# A nanobody against a bacterial CoA-binding protein

The starting design is a 112-residue nanobody (VHH) that finds no well-defined position on its target, a bacterial CoA-binding protein. All the structures and binding effects described here are computed, and none has been measured.

Target sequence: MPRGNNQKSPSSWSNPGLIREILEESRTVAVVGLSDKTFRPSHDVARFLIEHGYHVVGVNPNVDEILGAICYPTLAEVPEPIDVVCVFRRPEAVDAVVSEVIRLKIPYLWLQIGVVDEAAAQRAHEAGVKVVMNRCMKLELERQ

Starting nanobody: EVQLVESGGGLVQAGGSLRLSCVASGITVSNADLAWYRQPPGNERDWVATIYRGKTYYADSVKGRFTVSRDNAKNTLYLQMNSLEPEDTATYYCWDDDLWIWGQGTLVTVSS

Predicted starting complex, target first:
């Protein structure tokens, strides 16, 4: 959802063109904080992404498999290229995820609703990572 | 440093009750998404109960017998276990689902 014109990128982390680009160009989505509990938003969004043809992998040190998606303890242990990292963690974890995204040269970072860290998002942007923040991949897909 | 410390385990006869405590430091229990898990001897950890966004959720095997609660003044999560069965024998762990931190566990043994 766009914001006022005088608050554009990078301070506008909801650019509609970028949102569409990520949703159309991505095949492999790494869901950081994917939960096996059906009442958690990460579970619902991952199910939706799988149902809509995305290849989902999870990052959760407590579970090996969720919704048929293989889960790895860390982002670095995912043994395949990742197009977008979709984050369902507390904001305090975002900076560490950004460091891994940069190091692994992952092109897209999607911070889900409530996952807000402006400084970390800015750091990712300055490193060339294309960032969407405080948006839901499921809701944005439904609007396409 | 965030720590979760469980206590209240022990030996109890079938049909009995125990209350487990999980004392948190470095986080505020009222704002945390916390869960109880248990690991029966020789088995994997199984989910028991969760408090998430003010709501409580239970595994089918414990519904109606176990109750999660918290005391914000003591920064403590509780698991009240009633009508205990030998199958409830396990080491019980407190888990923070946002920070991915385990406590050290407390052993519950239910004898027949």

Residues are numbered sequentially along each chain, without an antibody numbering scheme. All changes are in the nanobody, whose three binding loops are CDR1, CDR2 and CDR3. Each variant is made from the running best and compared with it.

## 1. D97E + L99G

These two CDR3 changes are predicted to boost binding greatly. The nanobody now has a defined pose, with its E97 lying against target R40 and its G99 grazing target R89 and R90. Glutamate reaches farther than aspartate, while glycine removes bulk and frees the backbone, so either could help this acidic loop settle among the arginines. Both are carried forward.

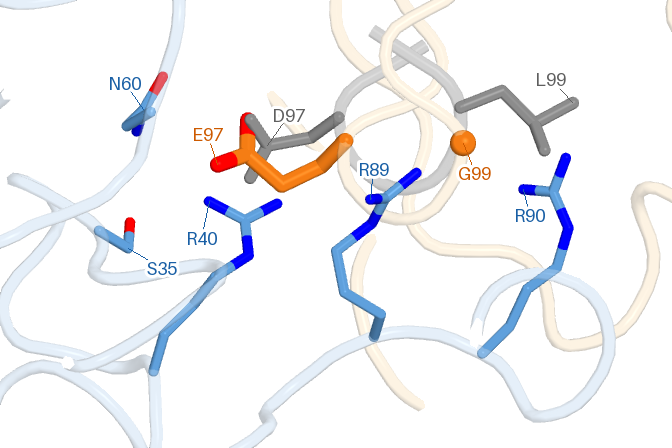
D97E + L99G near target S35, R40, R89 and R90, with old side chains in gray, new ones in orange and target residues in blue. Each close-up shows one of several predicted models, with close polar atoms joined by dashes; the text counts only contacts that most of the models share.

## 2. K55R + Y57V

With K55R + Y57V in CDR2, the variant comes out behind in the prediction. Neither lysine nor arginine at binder position 55 keeps a lasting contact with the target. At position 57, valine still touches target F39, as tyrosine does. The likeliest cost is that a short, branched side chain covers a phenyl ring less well than another aromatic ring can.

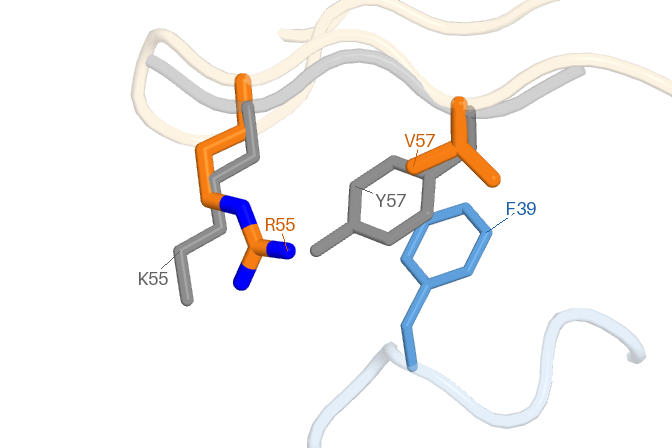
K55R + Y57V, shown with target F39.

## 3. D33A + T50M

Combining D33A in CDR1 with T50M in CDR2 makes the modelled interaction much stronger. Binder D33 forms a salt bridge with target R40, which alanine only brushes. Binder position 50 stays against target F39, where the long, flexible methionine may fit the ring better than threonine.

Elsewhere, binder I27 comes to rest on target R90, and binder E97 gains a hydrogen bond to target S35 while moving close to the like-charged target D36. Giving up a salt bridge can thus accompany a better overall fit, though neither change can be credited alone. This variant becomes the running best.

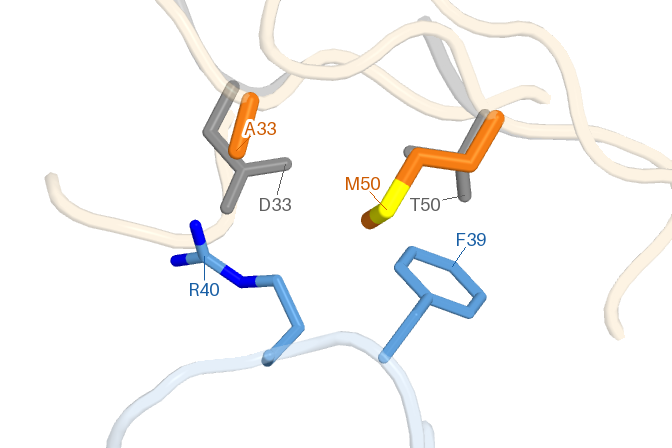
D33A + T50M beside target F39 and R40.

## 4. M50T + Y52D

The CDR2 pair M50T + Y52D is expected to hurt binding. The restored threonine still meets target F39. Binder Y52 lies across target F39, R40 and P41, and aspartate trades that broad contact for a salt bridge to R40.

Binder E97 meanwhile loses its own bridge to that arginine, so the new ion pair seems to replace an existing one. Its repulsion from target D36 disappears, and binder W47 and W100 gain contacts with target F39 and G33 respectively, but these gains apparently fall short.

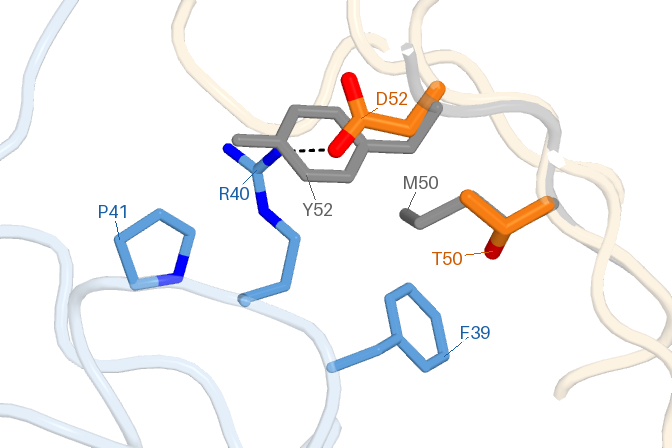
M50T + Y52D with target F39, R40 and P41.

## 5. W95S + W100G

Replacing both CDR3 tryptophans is predicted to diminish binding sharply, and no reliable pose remains. In the running best, binder W95 rests on target N62, and binder W100 fits against target V59, N60, P61 and R89. An indole offers a wide, flat face to nonpolar groups and to arginine. Serine and glycine offer nothing comparable, which probably explains the loss.

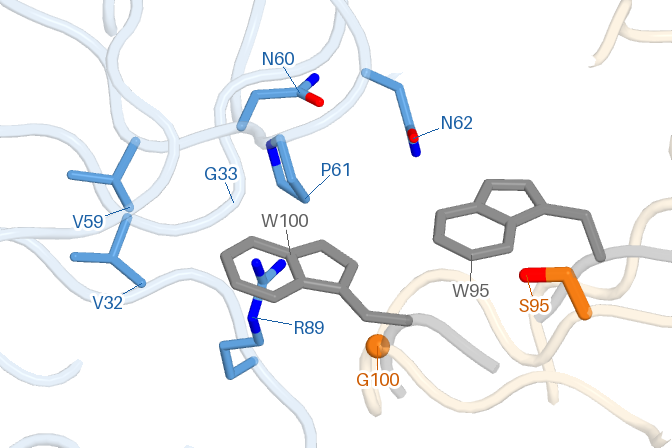
W95S + W100G with target V59, N60, P61, N62 and R89.

## 6. E97D + W100F

The variant with E97D + W100F in CDR3 is predicted to bind far worse. Aspartate keeps the salt bridge to target R40 and avoids target D36, but loses the hydrogen bond to target S35. Phenylalanine retains target N60, P61 and R89 and picks up G33, while losing V59. Both changes preserve chemical class and shorten the side chain, suggesting that reach matters at one or both positions.

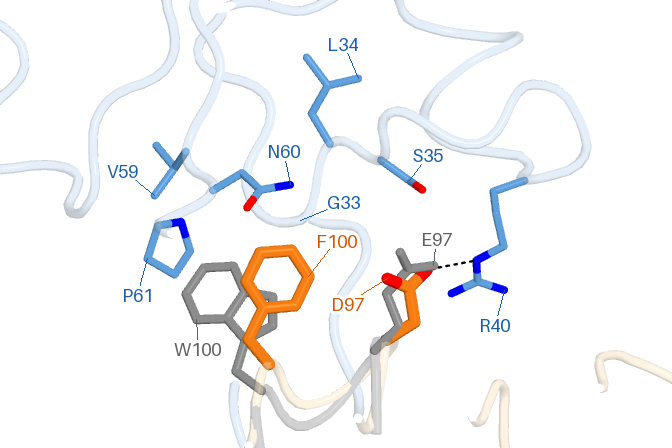
E97D + W100F among target G33, S35, R40, V59, N60 and P61.

## 7. D96G + D98N

With D96G + D98N in CDR3, the modelled interaction gets much weaker and the placement becomes uncertain. In the running best, binder D96 pairs with target R90. Binder D98 forms a salt bridge to target R40, lies against target R90, and uses its backbone to hydrogen-bond with target R89 and R90. Asparagine has nearly the shape of aspartate, so lost charge is a plausible cause, although glycine may also loosen the loop.

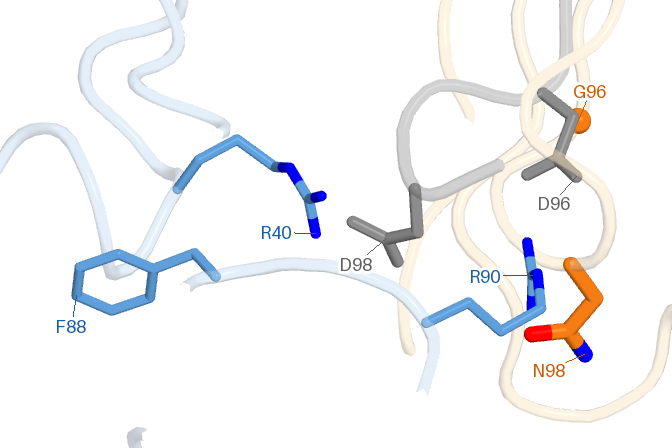
D96G + D98N laid onto the earlier pose, with target R40, F88 and R90.

## 8. D96A + D98S

Alanine and serine at the same CDR3 positions come out far behind in the prediction, again without a settled pose. Neither can replace the salt bridges to target R90 and R40. Because no glycine is introduced this time, the result strengthens the inference that these arginines need at least one of the two carboxylates.

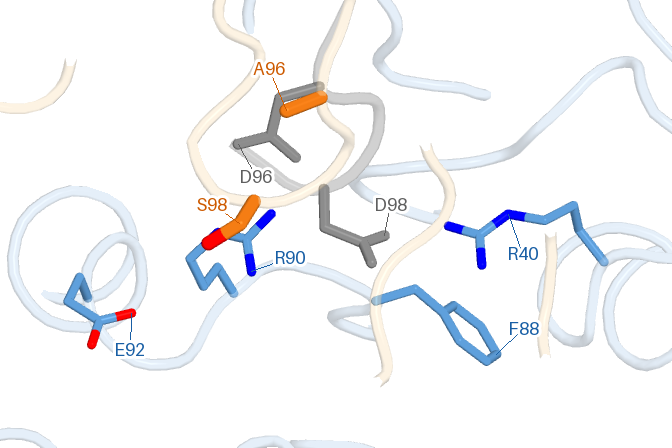
D96A + D98S superimposed on the earlier pose, near target R40, F88, R90 and E92.

## 9. A33Q + W100Q

Glutamines at position 33 in CDR1 and position 100 in CDR3 are expected to hurt binding badly. The nanobody can no longer be placed with confidence. Binder A33 only skims target R40, and a longer side chain might crowd it. At position 100, a flexible amide is probably a poor substitute for the ring that covers the target from V59 to P61.

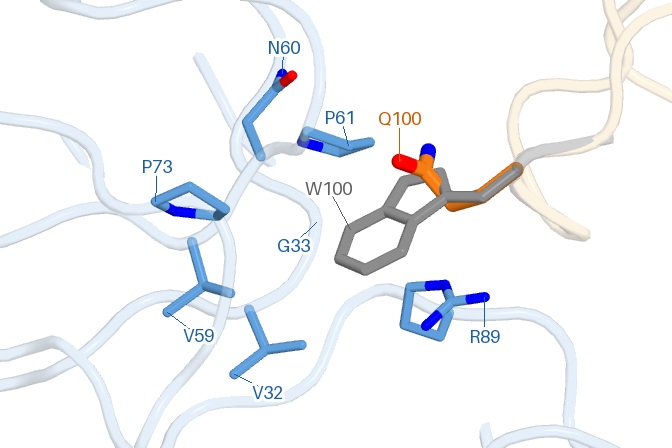
W100Q laid onto the earlier pose, with target V59, N60, P61 and R89.

## 10. Y52E + Y57R

Exchanging two CDR2 tyrosines for charged residues is predicted to diminish binding greatly, leaving no dependable pose. Both tyrosines touch target F39 in the running best, and binder Y52 extends over target R40 and P41. Charged groups are costly to withdraw from water, which may make them unsuitable partners for this phenylalanine even with an arginine next to it.

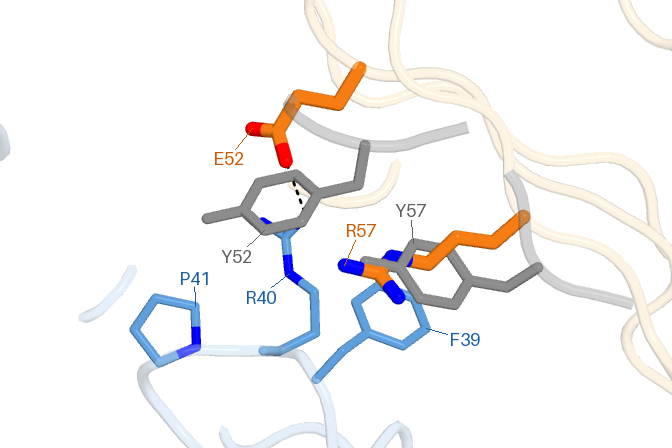
Y52E + Y57R with target F39, R40 and P41.

## 11. I27L + Y52Q

With I27L in CDR1 and Y52Q in CDR2, the nanobody is predicted to bind much worse. Leucine touches target R90 more lightly than isoleucine does. Glutamine lies against target R40 and hydrogen-bonds to it, but gives up the tyrosine's contacts with target F39 and P41.

As in variant 4, binder W47 meets target F39, while binder E97 loses both its bridge to target R40 and its closeness to target D36. The recurrence suggests that the tyrosine also helps organize its neighbours.

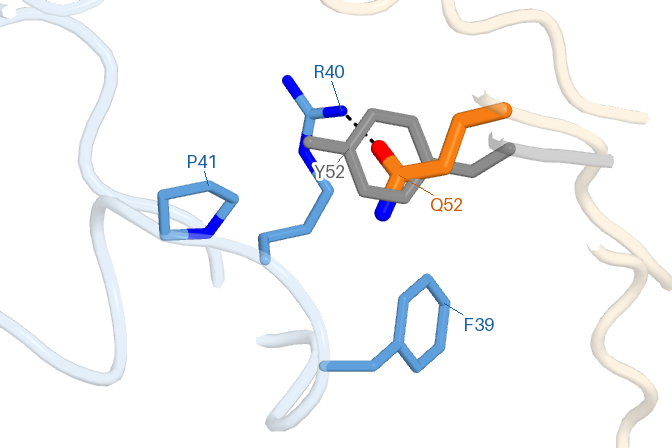
Y52Q beside target F39, R40 and P41.

## 12. G99F + W100R

The modelled interaction gets far weaker with G99F + W100R in CDR3, and the nanobody adopts a different pose. The backbone hydrogen bond from binder G99 to target R89 is gone, and phenylalanine finds no stable partner. Binder R100 leaves the tryptophan's site, hydrogen-bonding to target S12 and Q122 and leaning on target W13 and H125. These contacts on another surface more likely reflect loss of the original fit than a useful alternative.

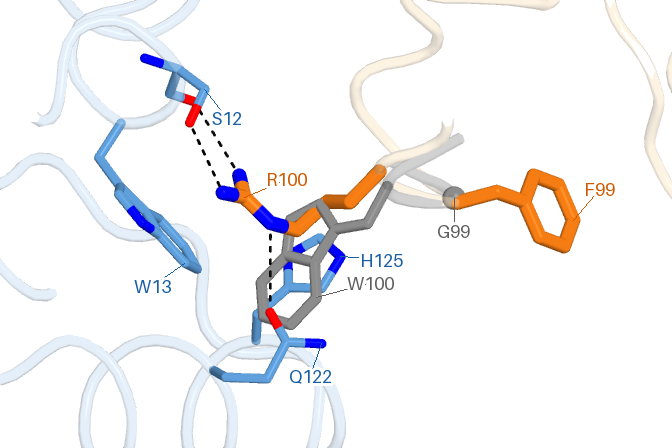
G99F + W100R with the old binder laid onto the new pose, near target S12, W13, Q122 and H125.

## 13. Y57W + W100D

Y57W in CDR2 with W100D in CDR3 comes out far behind in the prediction, and its pose is unresolved. Tryptophan at position 57 could in principle preserve an aromatic contact with target F39. Aspartate at position 100 puts a small, charged group where an indole covers target V59 and P61. It is the likelier cause, despite the nearby positive charge of target R89.

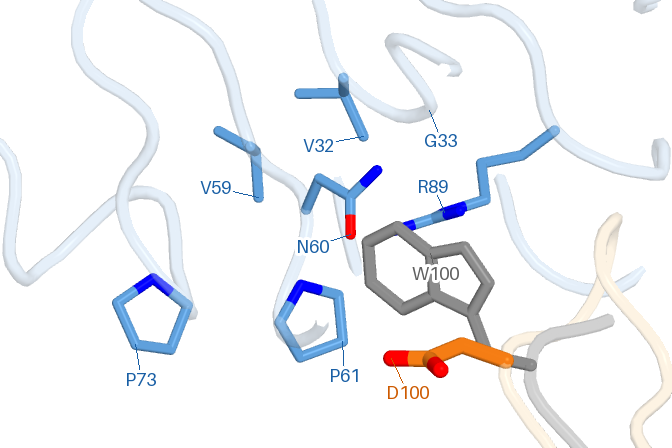
W100D with target V59, N60, P61 and R89.

## 14. G99H + W100E

The neighbouring CDR3 changes G99H + W100E are expected to hurt binding severely, and no clear pose emerges. Glutamate is longer than aspartate but still lacks the ring that lies on target V59, N60, P61 and R89. Histidine may add to the problem by disturbing the backbone shape that lets binder G99 hydrogen-bond to target R89.

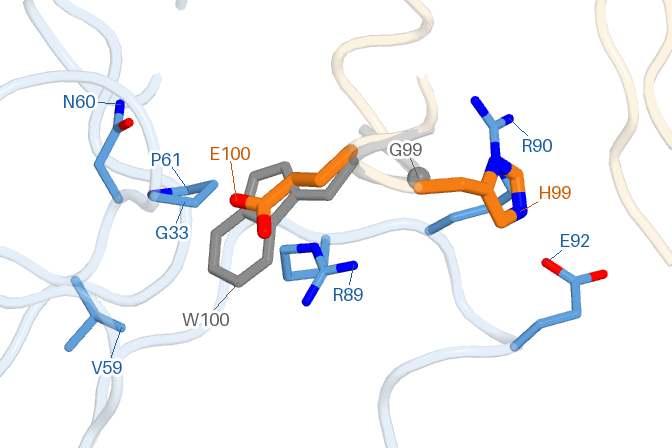
G99H + W100E overlaid on the earlier pose, with target V59, P61, R89 and R90.

## 15. Y52R + D96I

Y52R in CDR2 plus D96I in CDR3 is predicted to bind far worse, with no trustworthy placement. Arginine would bring a positive charge to the spot where tyrosine lies against target R40, and isoleucine cannot keep the salt bridge to target R90. Both changes plausibly make the nanobody a poorer match for this basic surface.

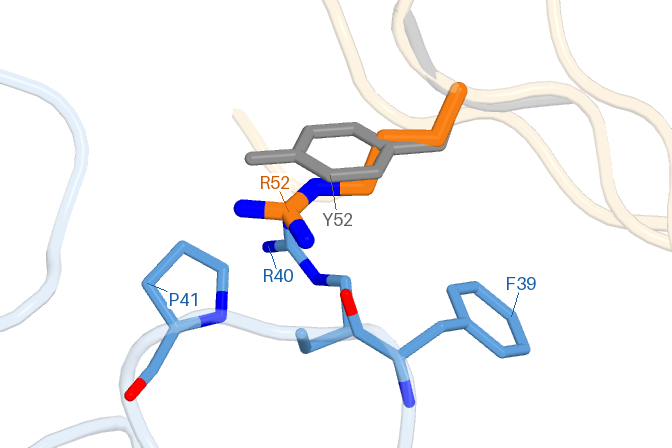
Y52R laid onto the earlier pose, beside target F39, R40 and P41.

## 16. Y57F + D98Q

Together, Y57F in CDR2 and D98Q in CDR3 are predicted to diminish binding steeply, and the pose becomes undefined. Phenylalanine retains the ring that meets target F39, losing only a hydroxyl. Suspicion therefore falls mainly on glutamine, which removes the charge that pairs with target R40 and lengthens a side chain seated against target R90.

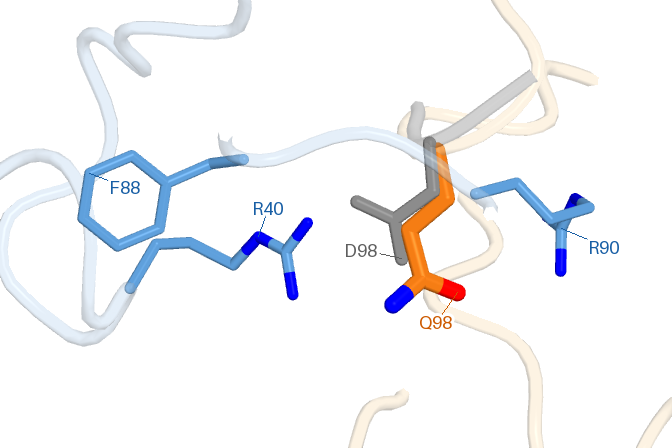
D98Q superimposed on the earlier pose, with target R40, F88 and R90.

## 17. I27L + R53Q

I27L in CDR1 with R53Q in CDR2 is expected to help binding, and the variant becomes the running best. The contacts do not explain the gain: leucine has only a glancing contact with target R90, and neither residue at binder position 53 engages the target steadily. Removing a positive charge may ease the approach to an arginine-rich site. Since I27L is tolerated here, Y52Q looks like the main liability in variant 11.

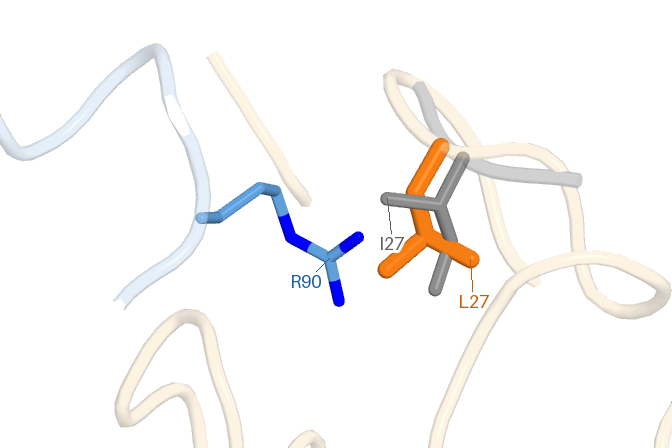
I27L next to target R90.

## 18. A33V + Y52D

With A33V in CDR1 and Y52D in CDR2, the modelled interaction gets much weaker. Valine makes fuller contact with target R40 than alanine does, and aspartate forms a salt bridge to it, but the tyrosine's cover of target F39 and P41 is lost. Binder W47 gains contact with target F39, and binder E97 is no longer close to target D36. Extra contact with the arginine apparently cannot replace the aromatic ring.

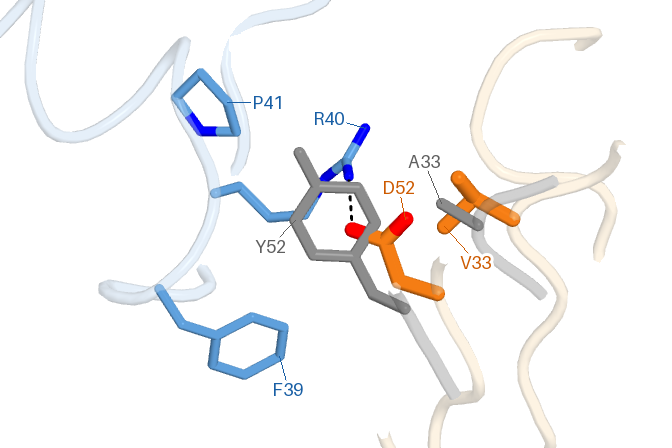
A33V + Y52D with target F39, R40 and P41.

## What the target wants from a binder

The overall best is variant 17, which carries I27L + D33A + T50M + R53Q + D97E + L99G. It is predicted to bind far better than the starting design, with a confidently modelled interface.

Final nanobody: EVQLVESGGGLVQAGGSLRLSCVASGLTVSNAALAWYRQPPGNERDWVAMIYQGKTYYADSVKGRFTVSRDNAKNTLYLQMNSLEPEDTATYYCWDEDGWIWGQGTLVTVSS

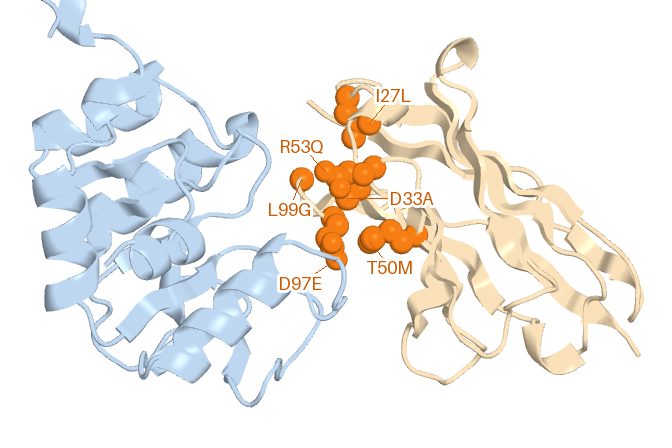
The whole final complex, with the target in pale blue, the binder in pale orange and side chains that differ from the start as orange spheres.

The site is made mostly of target loops and combines positive charge with nonpolar patches. Because changes come in pairs, preferences at single positions remain inferences.

In CDR3, the predictions favor an acidic stretch flanked by tryptophans. Binder D96 and D98 pair with target R90 and R40, and E97 reaches both target R40 and S35. Glycine suits position 99, where the backbone makes the contact. Binder W95 covers target P61 and N62, while binder W100 covers target V59, N60, P61 and R89.

Around target F39, the predictions favor aromatic and nonpolar side chains: binder M50, Y57 and especially Y52, which also spans target R40 and P41. The best design has a small residue at binder position 33 and a neutral one at 53. Its framework residues Y37 and W47 both contact target K37, though no variant tests them.

The predictions argue against neutralizing the CDR3 acids, replacing binder W100, or trading binder Y52 for a polar or charged residue, even one that gains a hydrogen bond or salt bridge to target R40.